# Reading an antibody interface on an HxlR-type protein, side chain by side chain

A proline set within a helix, next to an isoleucine, marked the site where this antibody Fv was modelled. The target was an HTH hxlR-type domain-containing protein from Gammaproteobacteria. All structures and outcomes here were computed, and none was measured.

Target sequence: MINVFEYRSDCPLAKTLEAIGDRWSLIIIRDLALGAKTYSELENNPEKITTNILANRLKKLTTFSIVEKTLYQERPKRYTYGLTHKGKCLIPVLLELVKWGEEHIDNECLYPAEENQSAQG

Starting design: VH: EVQLVESGGGLVQPGGSLRLSCAASGFDLEDYFIHWVRQAPGQGLEWVAYIYQFASYTSYADSVKGRFTISADTSKNTAYLQMNSLRAEDTAVYYCARNYDEDGNSPLRGEFDYWGQGTLVTVSS VL: DIQMTQSPSSLSASVGDRVTITCRASQSISNFLAWYQQKPGKAPKLLIYSASTLQSGVPSRFSGSRSGTDFTLTISSLQPEDFATYYCQQPYILSLPLTFGQGTKVEIK

This is the structural model for those sequences.
């Protein structure tokens, strides 16, 4: 249950923007649509998200049940993040935003995050 | 068992039309991107189009835009490629393929883990 | 569009040989690269995704690697069933069109 209970209006668009209406949430969803990722994999993106922003946005997206955290290793404990079914319902929104951006801003699509940590391999 | 079966290929004259079918079994077609990929005789692979039926979303390669239309019928678990205004350069084996999705949450991956057998389209006078 | 340039276009090899095929992307694609094997009259078969991860059921003699925008498929000891054409692919759906290398035909010497 998220603790954001003063929606600015009853408009579904406005309510939706409380969940994803920042410059980072849809970028995180884009990257998770390529498969489950660790925190460091998500941090390592071409838009250069800072760790405090990433942590904050992952918490919000988890609270909205858009993202889920999954244990994949016990010793030491390691987690990945992935999209829920609700999160996957946002993939059409991503497709439309890319289409609009290609038409009205730039005709080059963004690439997935570079793998910058060559030593972690 | 995941399976894709193409049908509808044949010989057609330039300017003609043909409709290909891609019947899916062992999975719900609606949940995946279904792609068409073609291969001209003796040549490499060329992506043609996709449909993402979950969102009724389609996209096309520039070489076929305006001439080809991809669609699906979820009640028959089947995708279609309607090809109009066919040209000699459209001669190819046409494959349908499913996007890779090992964990159920990788919809933007366009590796193809399952392919149909292909159906030959020949455009010749 | 991202162009994928394979080399060589063909090669001849004997059973037991080490075979190396390269693929260069025209711009950065991270590790988003797939390799396919295709035998005459058959659909392509996914061998490797994410540059180096073997698809289930693919023999361990196949491996993939990456250095920047250069990608390599290696067959450590060629077997009779490995004579085929190999394709690399840029597979990111937000970066259309999806593109393939022109193919590398591996023939028996």
């Amino acid at each position: 249950m998220i603790n954001v209970f003063e929606y600015r209006s009853d408009c579904p668009l406005a309510k939706t923007l409380e969940a994803i209406g920042d410059r980072w949430s849809l970028i995180i969803i884009r990257d998770l649509a390529l498969g489950a990722k660790t925190y460091s994999e998500l941090e390592n993106n071409p838009e250069k998200i800072t760790t405090n922003i990433l942590a904050n946005r992952l918490k919000k997206l988890t609270t909205f049940s858009i993202v889920e955290k999954t244990l994949y290793q016990e010793r030491p404990k390691r987690y990945t993040y992935g999209l829920t079914h609700k999160g996957k319902c946002l993939i059409p929104v991503l497709l439309e935003l890319v289409k609009w951006g290609e038409e009205h801003i730039d005709n080059e699509c963004l690439y997935p995050a570079e793998e910058n940590q060559s030593a972690q391999g | 068992e995941v399976q894709l079966v193409e049908s509808g290929g044949g010989l057609v004259q330039p300017g003609g039309s043909l409709r290909l079918s891609c019947a899916a079994s062992g999975f719900d077609l609606e949940d995946y991107f279904i792609h068409w990929v073609r291969q001209a005789p003796g040549q490499g692979l060329e992506w043609v189009a996709y449909i993402y039926q979950f969102a009724s979303y389609t996209s096309y390669a520039d070489s076929v835009k305006g001439r080809f239309t991809i669609s699906a019928d979820t009640s028959k678990n089947t995708a279609y490629l309607q090809m109009n205004s066919l040209r000699a350069e459209d001669t190819a084996v046409y494959y349908c393929a499913r996007n890779y999705d090992e964990d159920g949450n990788s919809p933007l991956r366009g590796e193809f883990d399952y392919w149909g057998q292909g159906t030959l389209v020949t455009v010749s006078s | 569009d991202i162009q994928m340039t394979q080399s060589p276009s063909s090669l001849s090899a004997s059973v037991g040989d080490r075979v190396t095929i390269t693929c260069r992307a025209s711009q950065s694609i991270s590790n988003f690269l797939a390799w396919y094997q295709q035998k005459p009259g058959k659909a392509p078969k996914l061998l490797i995704y994410s540059a180096s991860t073997l698809q289930s059921g693919v023999p361990s003699r196949f491996s993939g690697s990456r250095s920047g925008t250069d990608f390599t498929l290696t067959i450590s000891s060629l077997q009779p069933e490995d004579f085929a054409t190999y394709y690399c692919q840029q597979p990111y759906i937000l970066s259309l069109p999806l593109t393939f290398g022109q193919g590398t035909k591996v023939e028996i010497k």

H: and L: mark the antibody's heavy and light chains, and unprefixed residues belong to the target. Numbering runs sequentially along each chain rather than following an antibody scheme. Each trial was built on, and compared with, the working design, meaning the best one so far.

## Trial 1

H:F54→Y / L:S95→D left predicted binding about the same. In CDR-H2, tyrosine kept phenylalanine's packing against C89 and added packing and a hydrogen bond with H85. The CDR-L3 aspartate reached C109 and hydrogen-bonded to Y111, which lost contact with L:I2. The extra polar contacts brought no net gain, and neither change was kept.

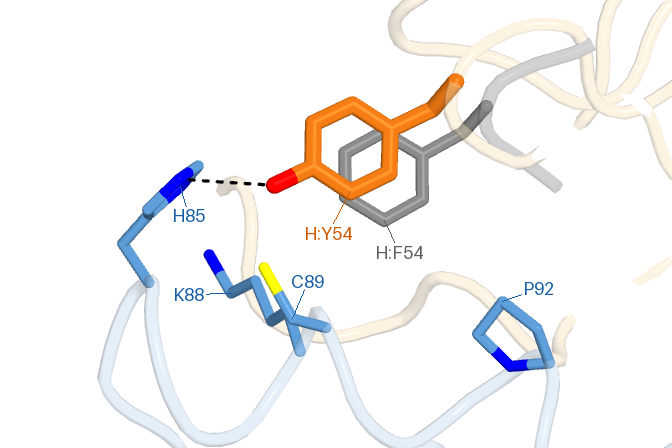
H:F54→Y near H85, K88, C89 and P92, with the old side chain gray, the new one orange and target residues blue. In every panel, a dashed line is a polar contact in that particular model; the text counts only contacts that most of the models share.

## Trial 2

H:F54→V also made little difference to the modelled interface. The shorter valine only grazed C89, suggesting that the ring's packing there contributed little. Phenylalanine stayed.

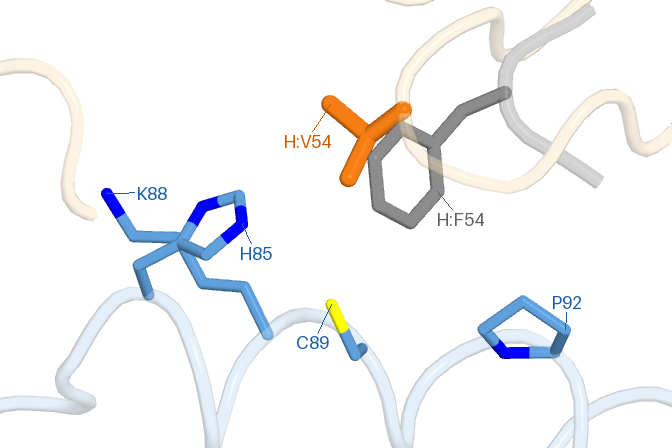
H:F54→V beside H85, K88, C89 and P92.

## Trial 3

With H:Y52→W / H:P107→L / L:S30→G, predicted binding was much stronger. Tyrosine had packed against I91 alone, whereas the broader tryptophan covered K88, I91 and P92. In CDR-H3, leucine packed against K88 and I91 and made a backbone hydrogen bond with A33, plausibly helped by the amide hydrogen that proline lacks.

The CDR-L1 glycine formed a backbone bond with Y111, and H:D103 gained a salt bridge to K37, although some light-chain packing disappeared. All three changes entered the working design, with their individual shares unknown.

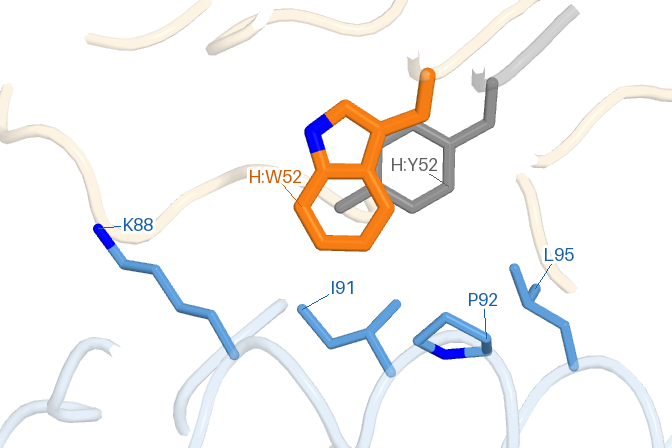
H:Y52→W against K88, I91, P92 and L95.

## Trial 4

H:W52→I / H:G104→I / H:L108→W was predicted to weaken binding severely, and was dropped. No reliable pose emerged, so the new contacts could not be read. The changes removed the broad ring over I91, put a branched side chain on a glycine whose backbone bonded to K88, and enlarged the leucine against A33 and L34. Lost packing or crowding could have been responsible.

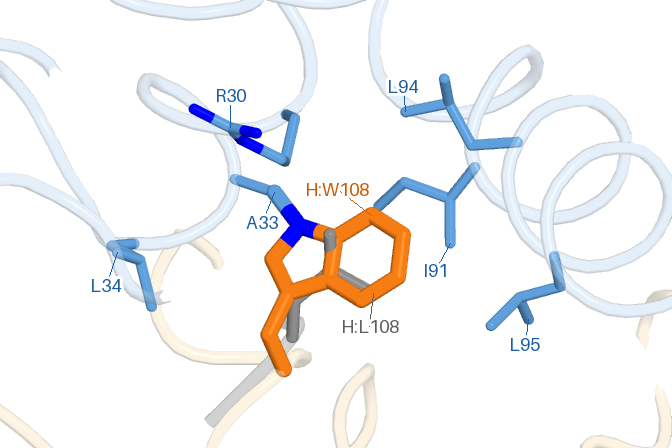
H:L108→W with R30, A33, L34, I91, L94 and L95.

## Trial 5

The modelled interface deteriorated sharply with H:W52→E / H:A55→P / H:Y57→E, which were discarded. Again the complex could not be placed with confidence. All three original residues had packed against P92, and H:Y57 had also contacted L95 and hydrogen-bonded to E96. Carboxylates probably suited this largely nonpolar patch poorly, especially near E96, and proline may have strained CDR-H2.

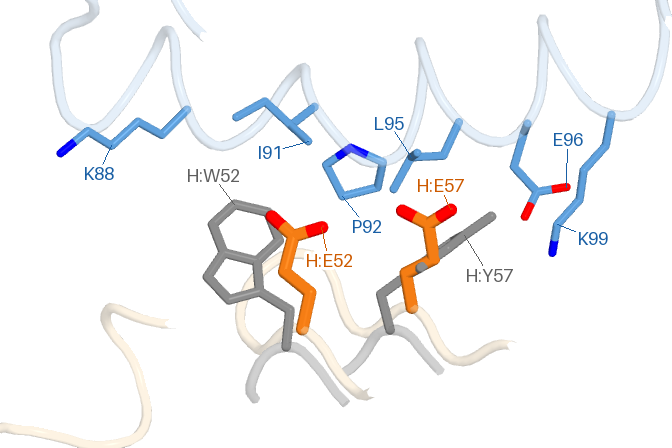
H:Y57→E and H:W52→E laid onto the earlier design's pose, near K88, I91, P92, L95, E96 and K99.

## Trial 6

H:N99→Q / H:S106→T was expected to enhance affinity, and both changes were carried forward. Position H:99 had no steady target contact before or after, and H:106 still only brushed A33 and G35. However, neighbouring H:N105 gained packing against G35 and hydrogen bonds to the backbone of L32 and A36, while the H:D103 salt bridge to K37 was lost. The pair may have worked indirectly, by reshaping CDR-H3.

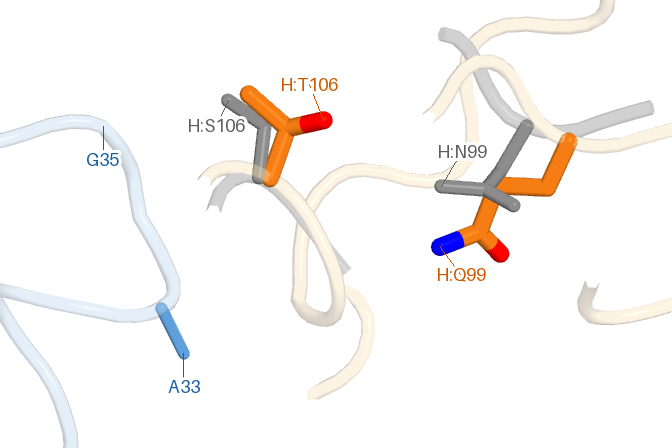
H:S106→T and H:N99→Q, shown with A33 and G35.

## Trial 7

Predicted binding was weaker after H:Y57→L / H:D103→E, so neither was retained. Tyrosine had spanned P92, L95 and E96, hydrogen-bonding to E96 and K99. Leucine, shorter and without a hydroxyl, kept only L95, and H:W52 lost its packing against K88 and P92. Since H:103 hardly met K88 in either form, the tyrosine's removal seemed the likelier cause.

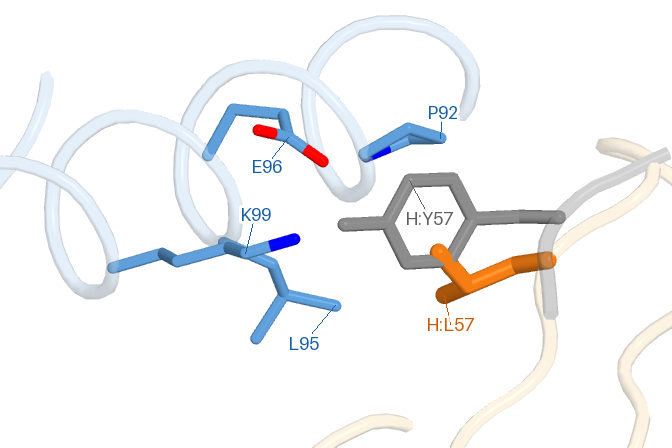
H:Y57→L facing P92, L95, E96 and K99.

## Trial 8

L:L94→M / L:S95→M left expected affinity essentially unchanged. The flexible methionine at L:94 kept the R30 contact and extended to the target's L94 and V98, while L:95 lost its faint touch on L110. H:L108 also reached L95. The added packing did not translate into an advantage, and the working design stood.

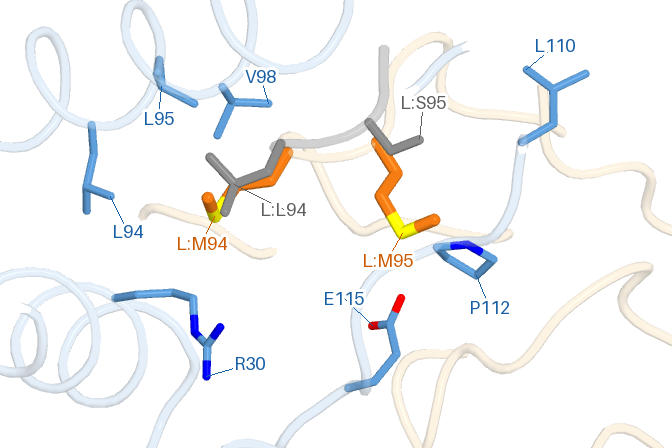
L:L94→M and L:S95→M near R30, L94, L95, V98, L110, P112 and E115.

## Trial 9

The modelled interface improved with L:I93→L, and the change was kept. Both isomers made only marginal contact with L95, but H:L108 now packed against it. Moving the side-chain branch may have helped the neighbouring loop settle. That packing had also appeared in trial 8 without benefit, so contacts did not fully explain the gain.

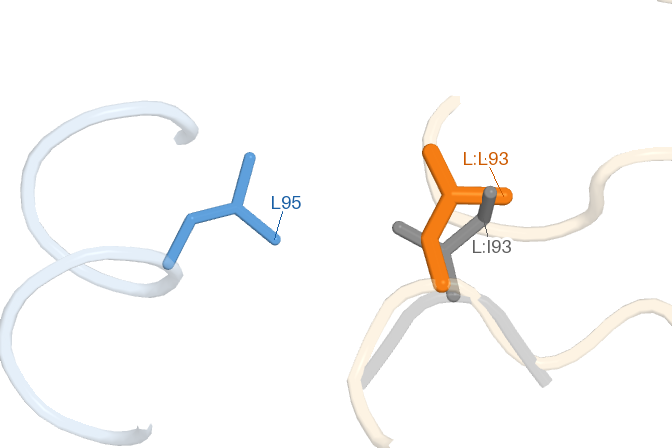
L:I93→L next to L95.

## Trial 10

H:L107→F / L:S28→Y / L:G30→S was expected to reduce affinity and was set aside. Phenylalanine retained the A33 backbone bond and K88 contact, adding packing against A33 and I91. In CDR-L1, tyrosine bonded to the E114 backbone and serine packed against Y111.

However, H:N105 lost its bonds to L32 and A36, and H:E102 lost a salt bridge to K37 present in the working design. The bulkier ring may have shifted CDR-H3, though it was not tested alone.

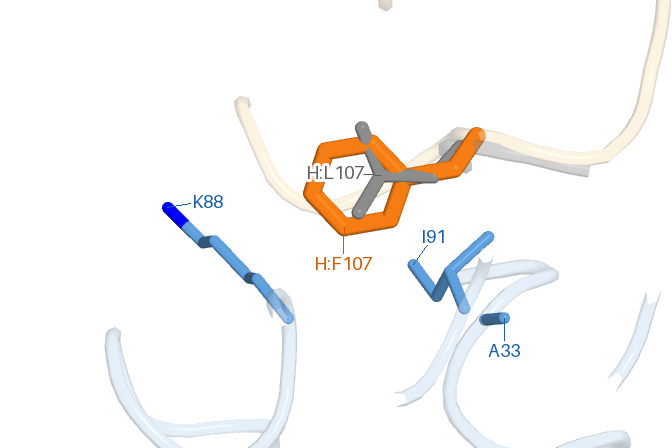
H:L107→F among A33, K88 and I91.

## Trial 11

With H:Y50→P / H:N105→I, predicted binding was far weaker, and both were rejected. Isoleucine preserved the backbone bond with G35 and packing against G35 and K37, but lacked the side-chain amide needed to bond to L32 and A36.

H:Y50 had only skimmed L95, yet proline there could have distorted the base of CDR-H2. Consistent with that, H:Y57 lost its hold on E96. The salt bridge between H:E102 and K37 vanished too.

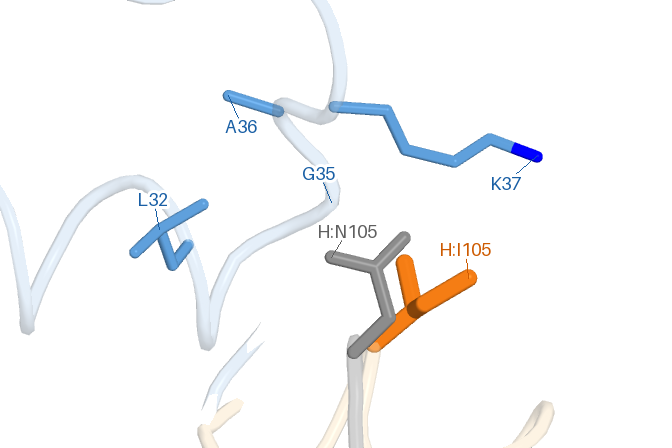
H:N105→I alongside L32, G35, A36 and K37.

## Trial 12

L:S28→P / L:Y92→R was predicted to weaken binding and was not adopted. Position L:28 remained peripheral. Arginine gave up the CDR-L3 tyrosine's packing against L34 and L110 for hydrogen bonds to Y111 and the C109 backbone, plus packing against Y111. H:L108 also lost I91. The new polar contacts apparently did not repay the lost hydrophobic ones.

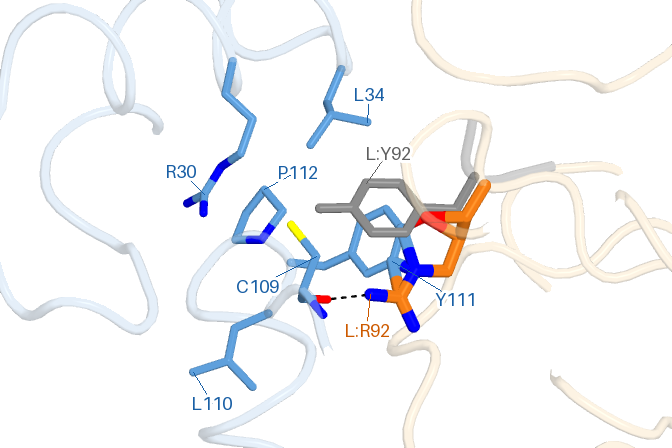
L:Y92→R with R30, L34, C109, L110, Y111 and P112.

## Trial 13

H:G104→N / H:L108→R made the modelled interface deteriorate severely, and the working design was retained. The variant had no trustworthy pose. H:L108 had nestled among R30, A33, L34, I91 and L95, where arginine would probably bury a positive charge near another. Replacing glycine may also have restricted the loop's turn.

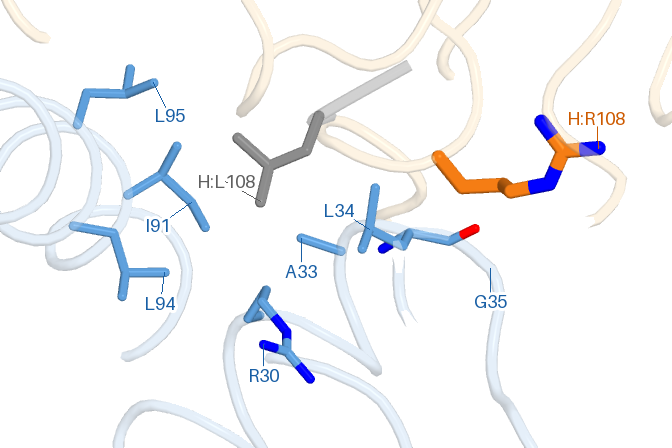
H:L108→R laid onto the earlier design's pose, amid R30, A33, L34, G35, I91, L94 and L95.

## Trial 14

Restoring two starting residues, H:W52→Y / H:L107→P, was expected to reduce affinity greatly, so the reversal was dropped. Tyrosine merely grazed K88 where tryptophan had covered K88, I91 and P92. Proline packed against A33 and I91 but lost the A33 backbone bond, and H:N105 lost its contacts with L32 and G35. This supported the value of the heavy-chain pair from trial 3 without separating its members.

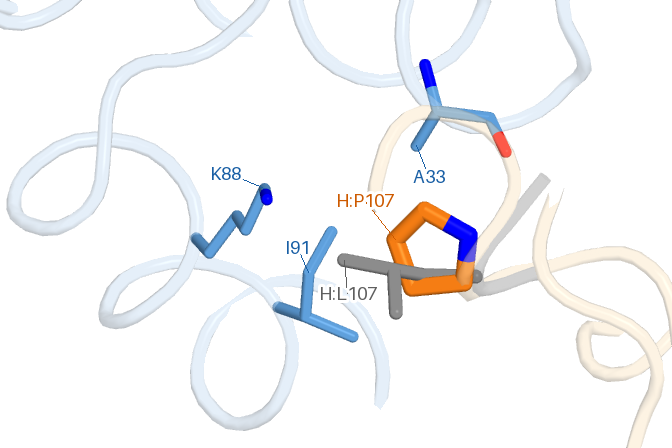
H:L107→P beside A33, K88 and I91.

## Trial 15

L:I29→L / L:Y92→D / L:L93→I gave weaker predicted binding, and none was kept. L:29 lost its light touch on Y111. The short, charged aspartate scarcely reached L34 and no longer packed against L110, while H:L108 lost I91 and L95. Removing the ring and undoing trial 9 could both have contributed.

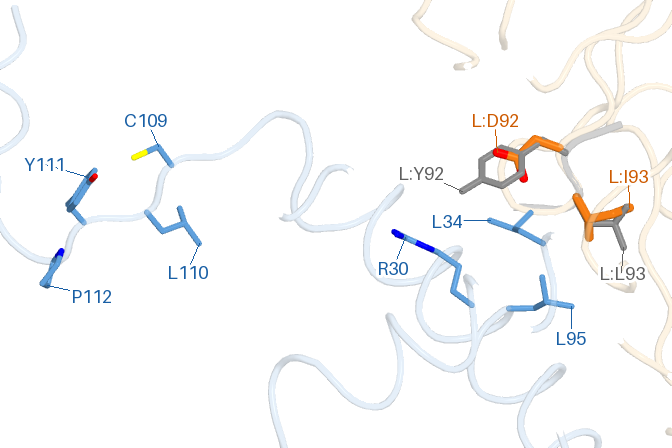
L:Y92→D and L:L93→I near R30, L34, L95, C109, L110, Y111 and P112.

## Trial 16

H:L108→K / L:Y92→I was predicted to weaken binding greatly and was discarded. Lysine kept only L34 from leucine's hydrophobic surroundings and lost the A33 backbone bond, while isoleucine made no steady target contact. CDR-H3 found new backbone bonds through H:G104 and H:T106, but H:N105 lost its bonds to L32 and G35, and H:E102 lost K37. Disturbing both residues around L34 probably unseated the loop.

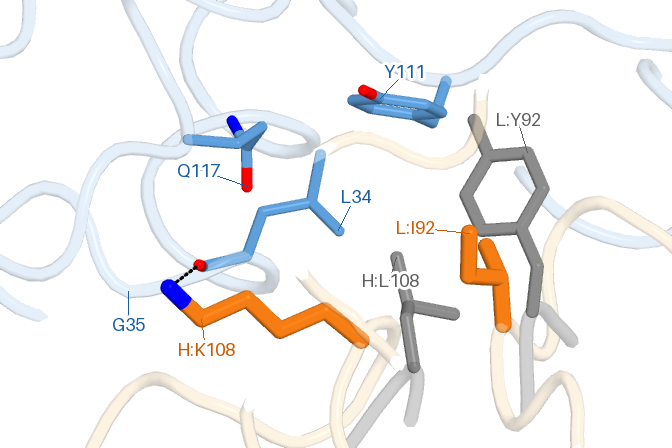
H:L108→K and L:Y92→I with the old binder laid onto the new pose, near L34, G35, Y111 and Q117.

## What this target wants from a binder

The best design came from trial 9 and carried H:Y52→W / H:N99→Q / H:S106→T / H:P107→L / L:S30→G / L:I93→L. Its interface was modelled with confidence, and its predicted binding was much stronger than the starting design's.

Final design: VH: EVQLVESGGGLVQPGGSLRLSCAASGFDLEDYFIHWVRQAPGQGLEWVAYIWQFASYTSYADSVKGRFTISADTSKNTAYLQMNSLRAEDTAVYYCARQYDEDGNTLLRGEFDYWGQGTLVTVSS VL: DIQMTQSPSSLSASVGDRVTITCRASQSIGNFLAWYQQKPGKAPKLLIYSASTLQSGVPSRFSGSRSGTDFTLTISSLQPEDFATYYCQQPYLLSLPLTFGQGTKVEIK

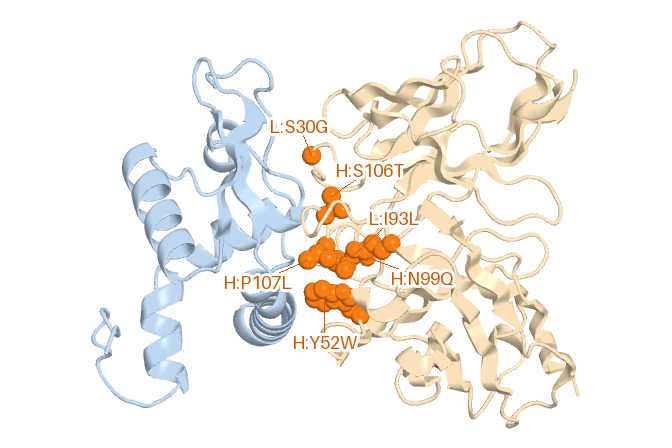
The whole final complex, with the target pale blue, the binder pale orange and side chains that differ from the start as orange spheres.

The predictions favored aromatic cover on the target's helix: H:W52 over K88, I91 and P92, and H:Y57 across P92 and L95 with its hydroxyl toward E96. In CDR-H3, they favored leucines at H:107 and H:108, both bonded to the A33 backbone, with H:L108 packed among L34, I91 and L95. The adjoining target loop suited polar partners, with H:N105 bonding to its backbone and H:E102 pairing with K37. On the light chain, L:Y92 against L34 and L110 was preferred, with leucine beside it at L:93.

H:54, L:94 and L:95 appeared tolerant. The predictions argued against charges at H:52, H:57, H:108 or L:92, extra bulk at H:104, H:107 or H:108, and prolines in or at the base of CDR-H2. Those cautions all came from combined changes, so the blame for any single position remained an inference.